Engineer: The binder, a nanobody, covers a patch of strands and a short helix on a putative TonB box-like protein.

Target, possibly a single domain: MFYRHYKGNDYYVLGVVKQGVNPEKAKGYLSATHTETGHVQPVFLYENGFHANIDDSLILYIDTQGNYWLRPEEMFFEYVEVDGQSVRRFTPFNPRTMGGN

Starting nanobody: QVQLVESGGGLVQPGGSLRLSCVASGFTIRDDMINWFRQAPGKEREFVAGVLLPFGYTYYADSVKGRFTVSRDDAKNTVYLQMNSLKPEDTGVYYCKRLQRGSLDTLWGQGTQVTVSS

Co-folded model of the target and the binder:
């Protein structure tokens, strides 16, 4: 699903990352940067989801430059204050209907 | 032509040691995960050990922890499996497998036979 950050940048959410790594089940992996720690970590691609060595619920998403990101799920969906206004940190949009952006 | 070639298998007595090599051709393993699997006669292929090369993380099946060690030589484009304190249960064909960063494509080697018998 496509999301627009309140600062105007666009992202695509790939899914929620589940805890636990079983290398036998991994079909591939991605390198993703955790937004809060700054650390790059592996995210393993399983047949039906994403897995990593994590202890928090994280959203996996990609920017327009092809970089992968991990952000706490609660933080991804929270509201932030911009110039006295409460707005979503990330707002879902449909790119087929967003003629004016 | 991309390929993985395993070597170093053979016949060894219980308690012995072997070092397997997985040599990559046609690509550089630096950004990959290289996993070792084995298959005993009449059984399914099972995970043994692996290394996620960009991060240096290693992974081991419970049955081999403390006995097997994965290592790498980037200059030779090679991953090694050092197998110590070998048991008859370790007998099988050993394969290495490539997991490529950002891809679902996988690559298997042809395998090398390890036989642990007195």
């Amino acid at each position: 699903m496509f999301y627009r950050h309140y600062k105007g940048n666009d992202y695509y959410v790939l899914g929620v990352v589940k805890q636990g790594v079983n290398p036998e089940k991994a079909k591939g992996y991605l390198s993703a940067t955790h937004t809060e720690t700054g650390h790059v970590q592996p995210v393993f691609l399983y047949e039906n989801g994403f897995h990593a060595n994590i202890d928090d619920s994280l959203i996996l998403y990609i920017d327009t430059q092809g970089n992968y990101w991990l952000r706490p799920e609660e933080m991804f969906f929270e509201y932030v204050e911009v110039d006295g206004q409460s707005v979503r940190r990330f707002t879902p949009f449909n790119p087929r209907t967003m003629g004016g952006n | 032509q991309v390929q993985l070639v395993e070597s170093g298998g053979g016949l060894v007595q219980p308690g012995g040691s072997l070092r397997l090599s997985c040599v990559a051709s046609g690509f550089t393993i630096r950004d990959d995960m290289i996993n070792w699997f084995r298959q005993a006669p009449g059984k399914e292929r099972e995970f043994v050990a692996g290394v996620l090369l960009p991060f240096g993380y290693t992974y081991y099946a419970d049955s081999v922890k403390g006995r097997f060690t994965v290592s790498r030589d980037d200059a030779k484009n090679t991953v090694y499996l050092q197998m110590n304190s070998l048991k008859p249960e370790d007998t099988g064909v050993y394969y290495c497998k490539r997991l490529q960063r950002g891809s679902l494509d996988t690559l298997w080697g042809q395998g090398t036979q390890v036989t642990v018998s007195s």

Numbering runs sequentially along each chain, with no antibody scheme. What are we judging by?

Analyst: All structures and outcomes here are computed, with none measured by experiment. Each trial is compared with the parent, the best design so far.

Engineer: In the binder's CDR3, R101 rests against target Y29. Claim: the R101H variant and the parent bind about equally. True or false?

Analyst: False; the variant is predicted to bind better and becomes the parent. H101 touches target Y29, L30 and S31 and hydrogen-bonds to the S31 backbone, while binder Q100 gains a backbone hydrogen bond with Y29. The compact ring probably fits this strand better than a long, flexible arginine.

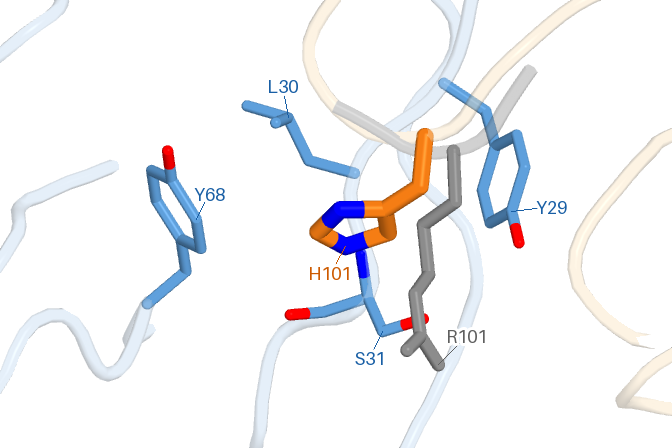
R101H near target Y29, L30 and S31, with the old side chain gray, the new one orange and the target blue. In every panel, a dashed line is a polar contact in that particular model; some don't hold up in repeat predictions, and the text doesn't count them.

Engineer: Binder S103, in CDR3, grazes target K27, G28 and L45. What does S103M do to affinity?

Analyst: It reduces predicted affinity, so serine stays. Methionine only brushes L45, and binder Q100 loses its backbone bond. The extra bulk may nudge the loop away from the strand.

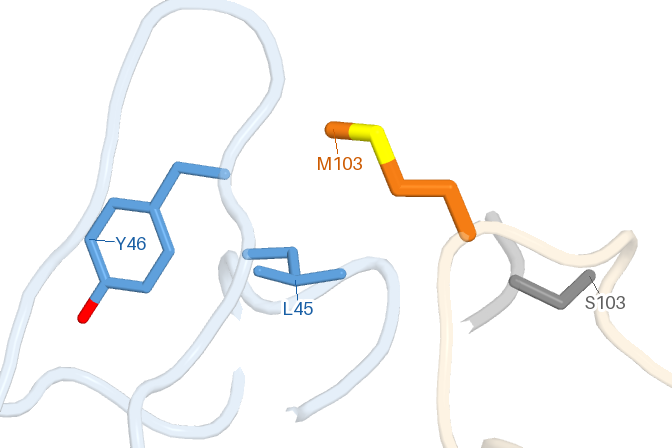
S103M near target L45 and Y46.

Engineer: Binder L52 in CDR2 contacts target Y29 and P42. In CDR3, L104 lies against target K27 and L45, and D105 skims K27. If L52I, L104V and D105Q were made, would binding suffer?

Analyst: Yes, badly, by prediction, and all are dropped. I52 adds target F44, but V104 scarcely reaches its partners and Q105 has no stable contact. Binder Q100 loses its bond, and framework F37 and F47 lose contacts with the target helix. Despite small gains elsewhere, the grip seems looser, though no single replacement can be blamed.

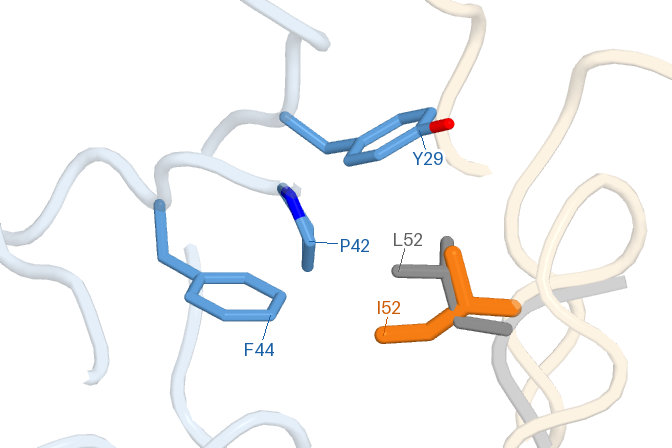
L52I near target Y29, P42 and F44.

Engineer: Binder L99, in CDR3, sits on target A26, K27 and G28. Gain, loss or no change from L99F?

Analyst: A large predicted loss, so leucine stays. The variant has no reliable bound pose. A rigid aromatic ring may not fit where leucine nestles against these residues.

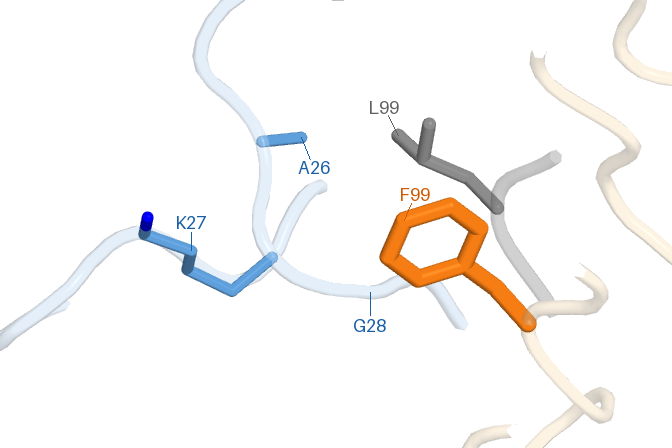
L99F near target A26, K27 and G28.

Engineer: Back to binder L52, on target Y29 and P42. Is binding better after L52V, or not?

Analyst: Not. It's predicted to be far worse, and is discarded. Valine keeps Y29 and trades P42 for F44, and binder Q100 again loses its bond. Valine and isoleucine both branch close to the backbone, which may suit this position poorly.

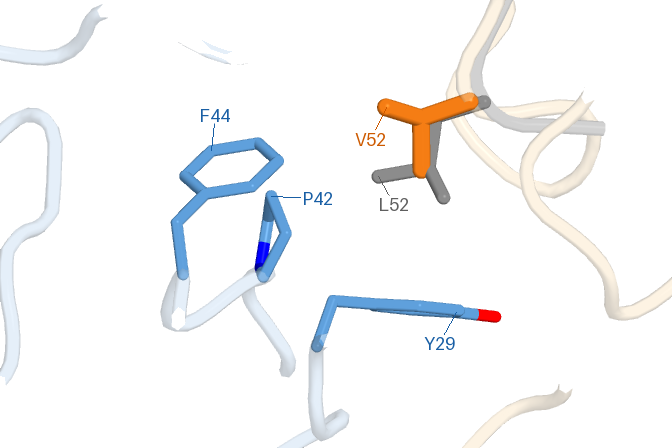
L52V near target Y29, P42 and F44.

Engineer: Binder M33 in CDR1 touches target F44; Y57 and Y59 in CDR2 touch target P42 and P23, respectively. Is the variant with M33F, Y57H and Y59R worth pursuing?

Analyst: Yes, it's expected to bind better and becomes the parent. F33 spans target Y29, P42 and F44, H57 has no lasting contact, and R59 hydrogen-bonds to the target's V21 backbone. Binder L52 shifts from Y29 and P42 to target P23 and N53. Fuller hydrophobic coverage or the new hydrogen bonds could help, but the credit can't be divided.

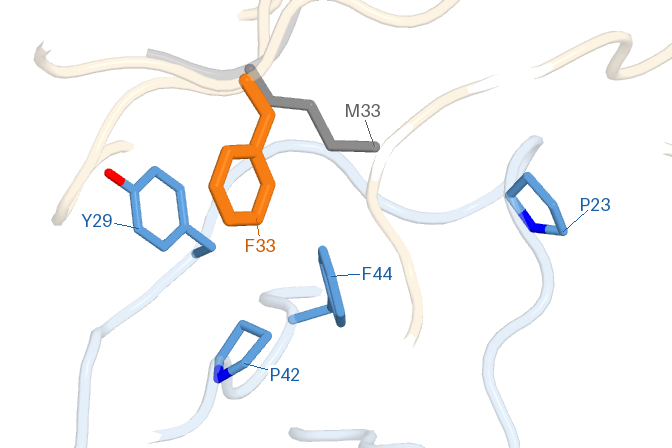
M33F near target P23, Y29, P42 and F44.

Engineer: Binder L99 now touches target F44 as well as A26 to G28, and H101 lies along target Y29 to S31. Claim: L99M with H101N binds about as well as the parent. True or false?

Analyst: False; modelled binding is far worse, and neither is kept. M99 retains leucine's partners, but N101 touches only Y29 and lacks the S31 bond. That points toward losing histidine as the cause, without clearing methionine.

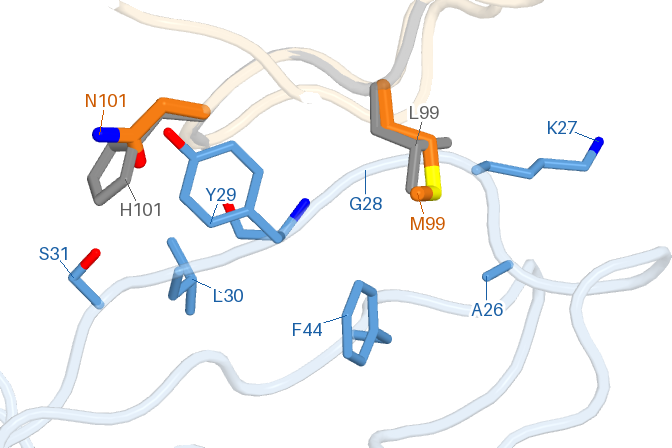
L99M and H101N near target A26 to S31 and F44.

Engineer: Binder L53 in CDR2 grazes target P42 and N53, L99 covers the same patch, and G102 bonds backbone to backbone with target Y29. What do L53M, L99V and G102D do to affinity?

Analyst: They cut it sharply in the prediction, leaving no trustworthy pose, so the parent stands. Valine may be too short, or aspartate may strain a turn that glycine allows; this trial can't separate the causes.

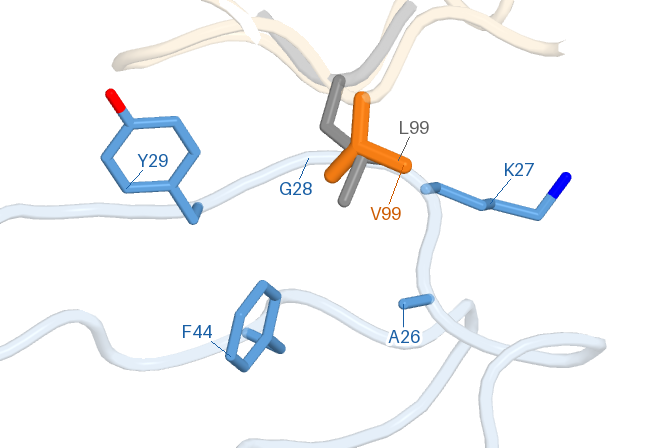
L99V near target A26 to Y29 and F44.

Engineer: Binder F33 covers target Y29, P42 and F44, while L99 and H101 line the stretch from target A26 to S31. Would binding suffer with F33M, L99G and H101R?

Analyst: Yes, heavily, in the model, and they're rejected. No convincing complex forms. Glycine removes leucine's packing altogether, and arginine undoes an earlier gain, so either could be responsible.

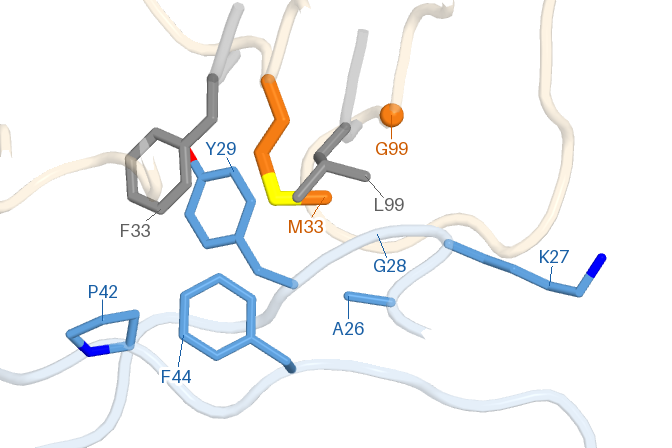
F33M and L99G near target A26 to Y29, P42 and F44.

Engineer: Binder F33 has those same partners, S103 lightly touches target K27 to Y29 and L45, and D105 skims K27. Gain, loss or no change from F33H, S103A and D105L?

Analyst: A large computed loss, with no dependable pose, so none is retained. A polar histidine may sit poorly on that hydrophobic patch, though the other replacements could contribute.

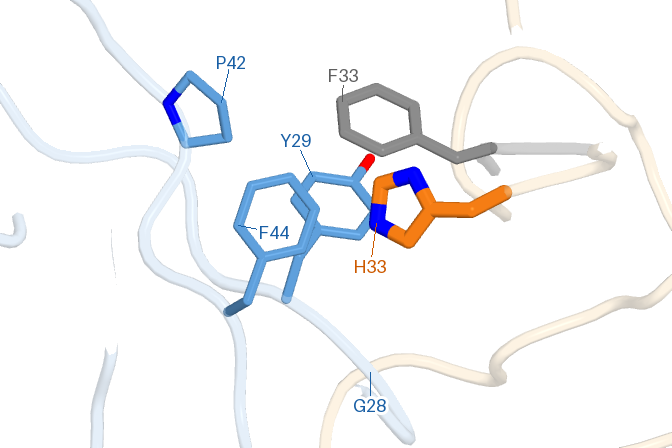
F33H near target G28, Y29, P42 and F44, with the variant laid onto the parent's pose.

Engineer: Binder L99, H101 and L104 together cover target A26 to S31, F44 and L45. Is binding better after L99Y, H101S and L104V?

Analyst: No, it's predicted to be much worse, with no credible pose, and the parent stays. Tyrosine may crowd position 99 as phenylalanine seemingly does, while serine and valine offer less surface for packing.

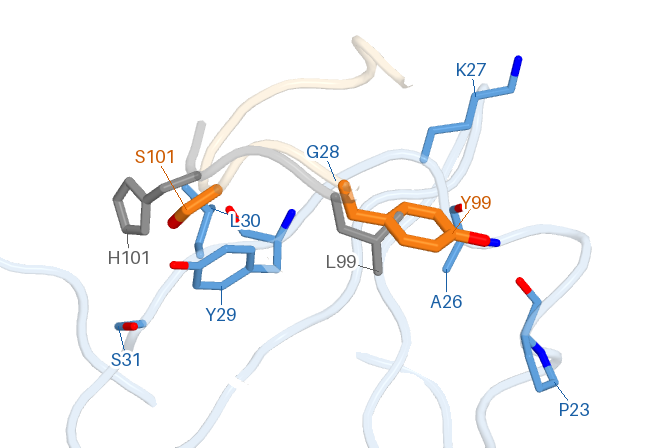
L99Y and H101S near target P23 and A26 to S31, with the variant laid onto the parent's pose.

Engineer: Binder F55, in CDR2, currently leans on target H39. Is F55L worth pursuing?

Analyst: Not for binding, which is predicted to be about unchanged, so phenylalanine stays. Leucine makes no persistent contact, suggesting that the H39 contact contributes little.

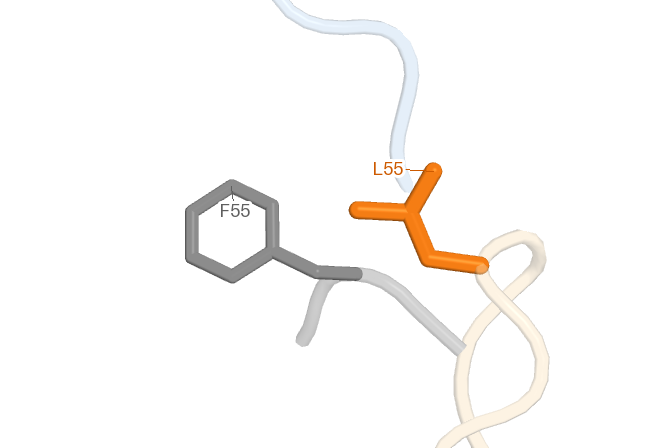
F55L, with the old binder laid onto the new pose and no target residue close enough to draw.

Engineer: In CDR1, binder F33 sits on target Y29, P42 and F44, and N35 has no stable contact. Claim: F33M with N35L binds about as well as the parent. True or false?

Analyst: False; predicted binding improves, and this becomes the parent. M33 keeps those partners, so they evidently don't require a ring, and L35 just reaches target P23. Binder L52 gives up P23 and N53, but L53 gains target Y29, F55 moves to target V40, and K97 gains a hydrogen bond to the target's E24 backbone. The pair may let the interface settle differently; neither replacement is isolated.

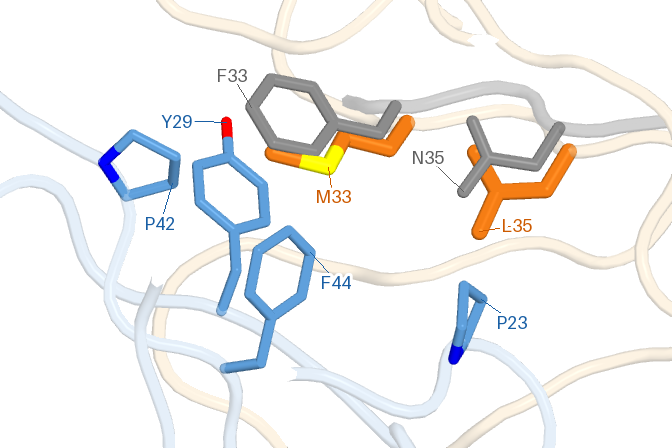
F33M and N35L near target P23, Y29, P42 and F44.

Engineer: Binder L35 brushes target P23, L53 contacts Y29, and L104 contacts K27 and L45. What do L35G, L53R and L104F do to affinity?

Analyst: They lower predicted affinity and aren't kept. F104 holds the same partners, but G35 and R53 lose steady contact. New contacts from binder P54, F55 and T106 apparently don't make up for removing the leucines.

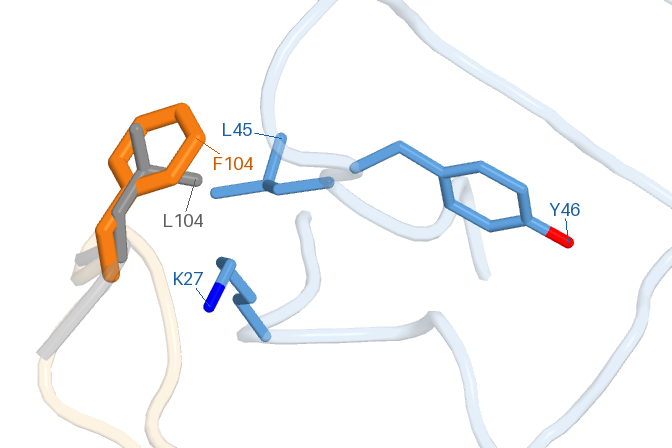
L104F near target K27, L45 and Y46.

Engineer: Binder D31, in CDR1, makes a backbone hydrogen bond to target Y29. Would binding suffer with D31E?

Analyst: No, it's expected to hold about steady, and aspartate stays. Glutamate keeps the bond, which plausibly depends little on side-chain length.

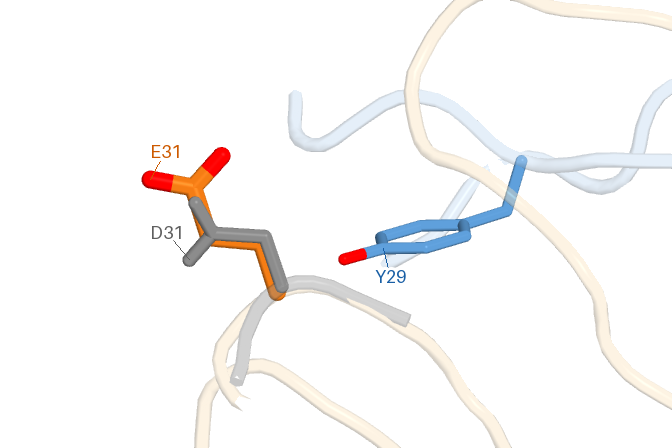
D31E near target Y29.

Engineer: Binder L53 rests on target Y29, and K97 in CDR3 hydrogen-bonds to the backbone of target P23, E24 and A26. Gain, loss or no change from L53I with K97D?

Analyst: A large predicted loss, without a reliable pose, so both are dropped. Lysine's positive tip suits the backbone carbonyls at a helix end, whereas aspartate would likely be repelled. Isoleucine may share the blame.

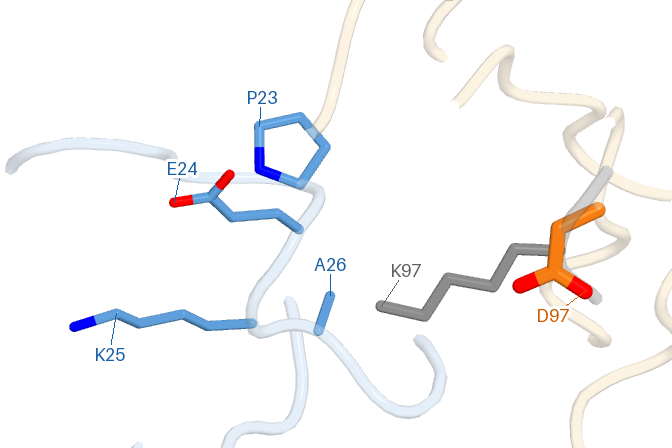
K97D near target P23, E24, K25 and A26.

Engineer: Which design is best overall?

Analyst: The one carrying N35L, Y57H, Y59R and R101H, with position 33 back to methionine. It's predicted to bind far better than the start, with moderate confidence in the interface.

Final nanobody: QVQLVESGGGLVQPGGSLRLSCVASGFTIRDDMILWFRQAPGKEREFVAGVLLPFGHTRYADSVKGRFTVSRDDAKNTVYLQMNSLKPEDTGVYYCKRLQHGSLDTLWGQGTQVTVSS

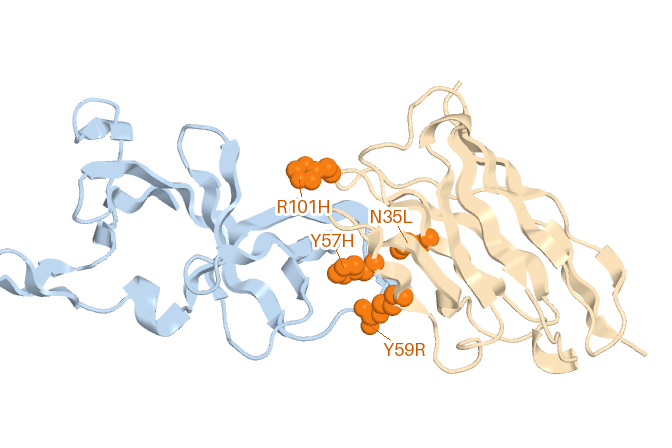
The final complex, with the target pale blue, the binder pale orange and side chains that differ from the start as orange spheres.

Engineer: What does this target want from a binder?

Analyst: The predictions favor a CDR3 lying along the target strand, with binder Q100 and G102 bonding to the Y29 backbone and H101 reaching target S31. They favor leucines at binder 99 and 104 over target A26 to G28 and L45, and a lysine at 97 facing the helix end. Around target Y29, P42 and F44, they favor hydrophobic side chains: methionine or phenylalanine at binder 33, and leucines at 52 and 53. Binder F37 and F47, with L35 close by, cover target P23.

They disfavor phenylalanine at binder 99, valine at 52 and methionine at 103. Other changes at 99, shrinking 104 and an acid at 97 also look risky, though those appear only in combinations. Binder positions 31 and 55 seem to tolerate conservative replacements.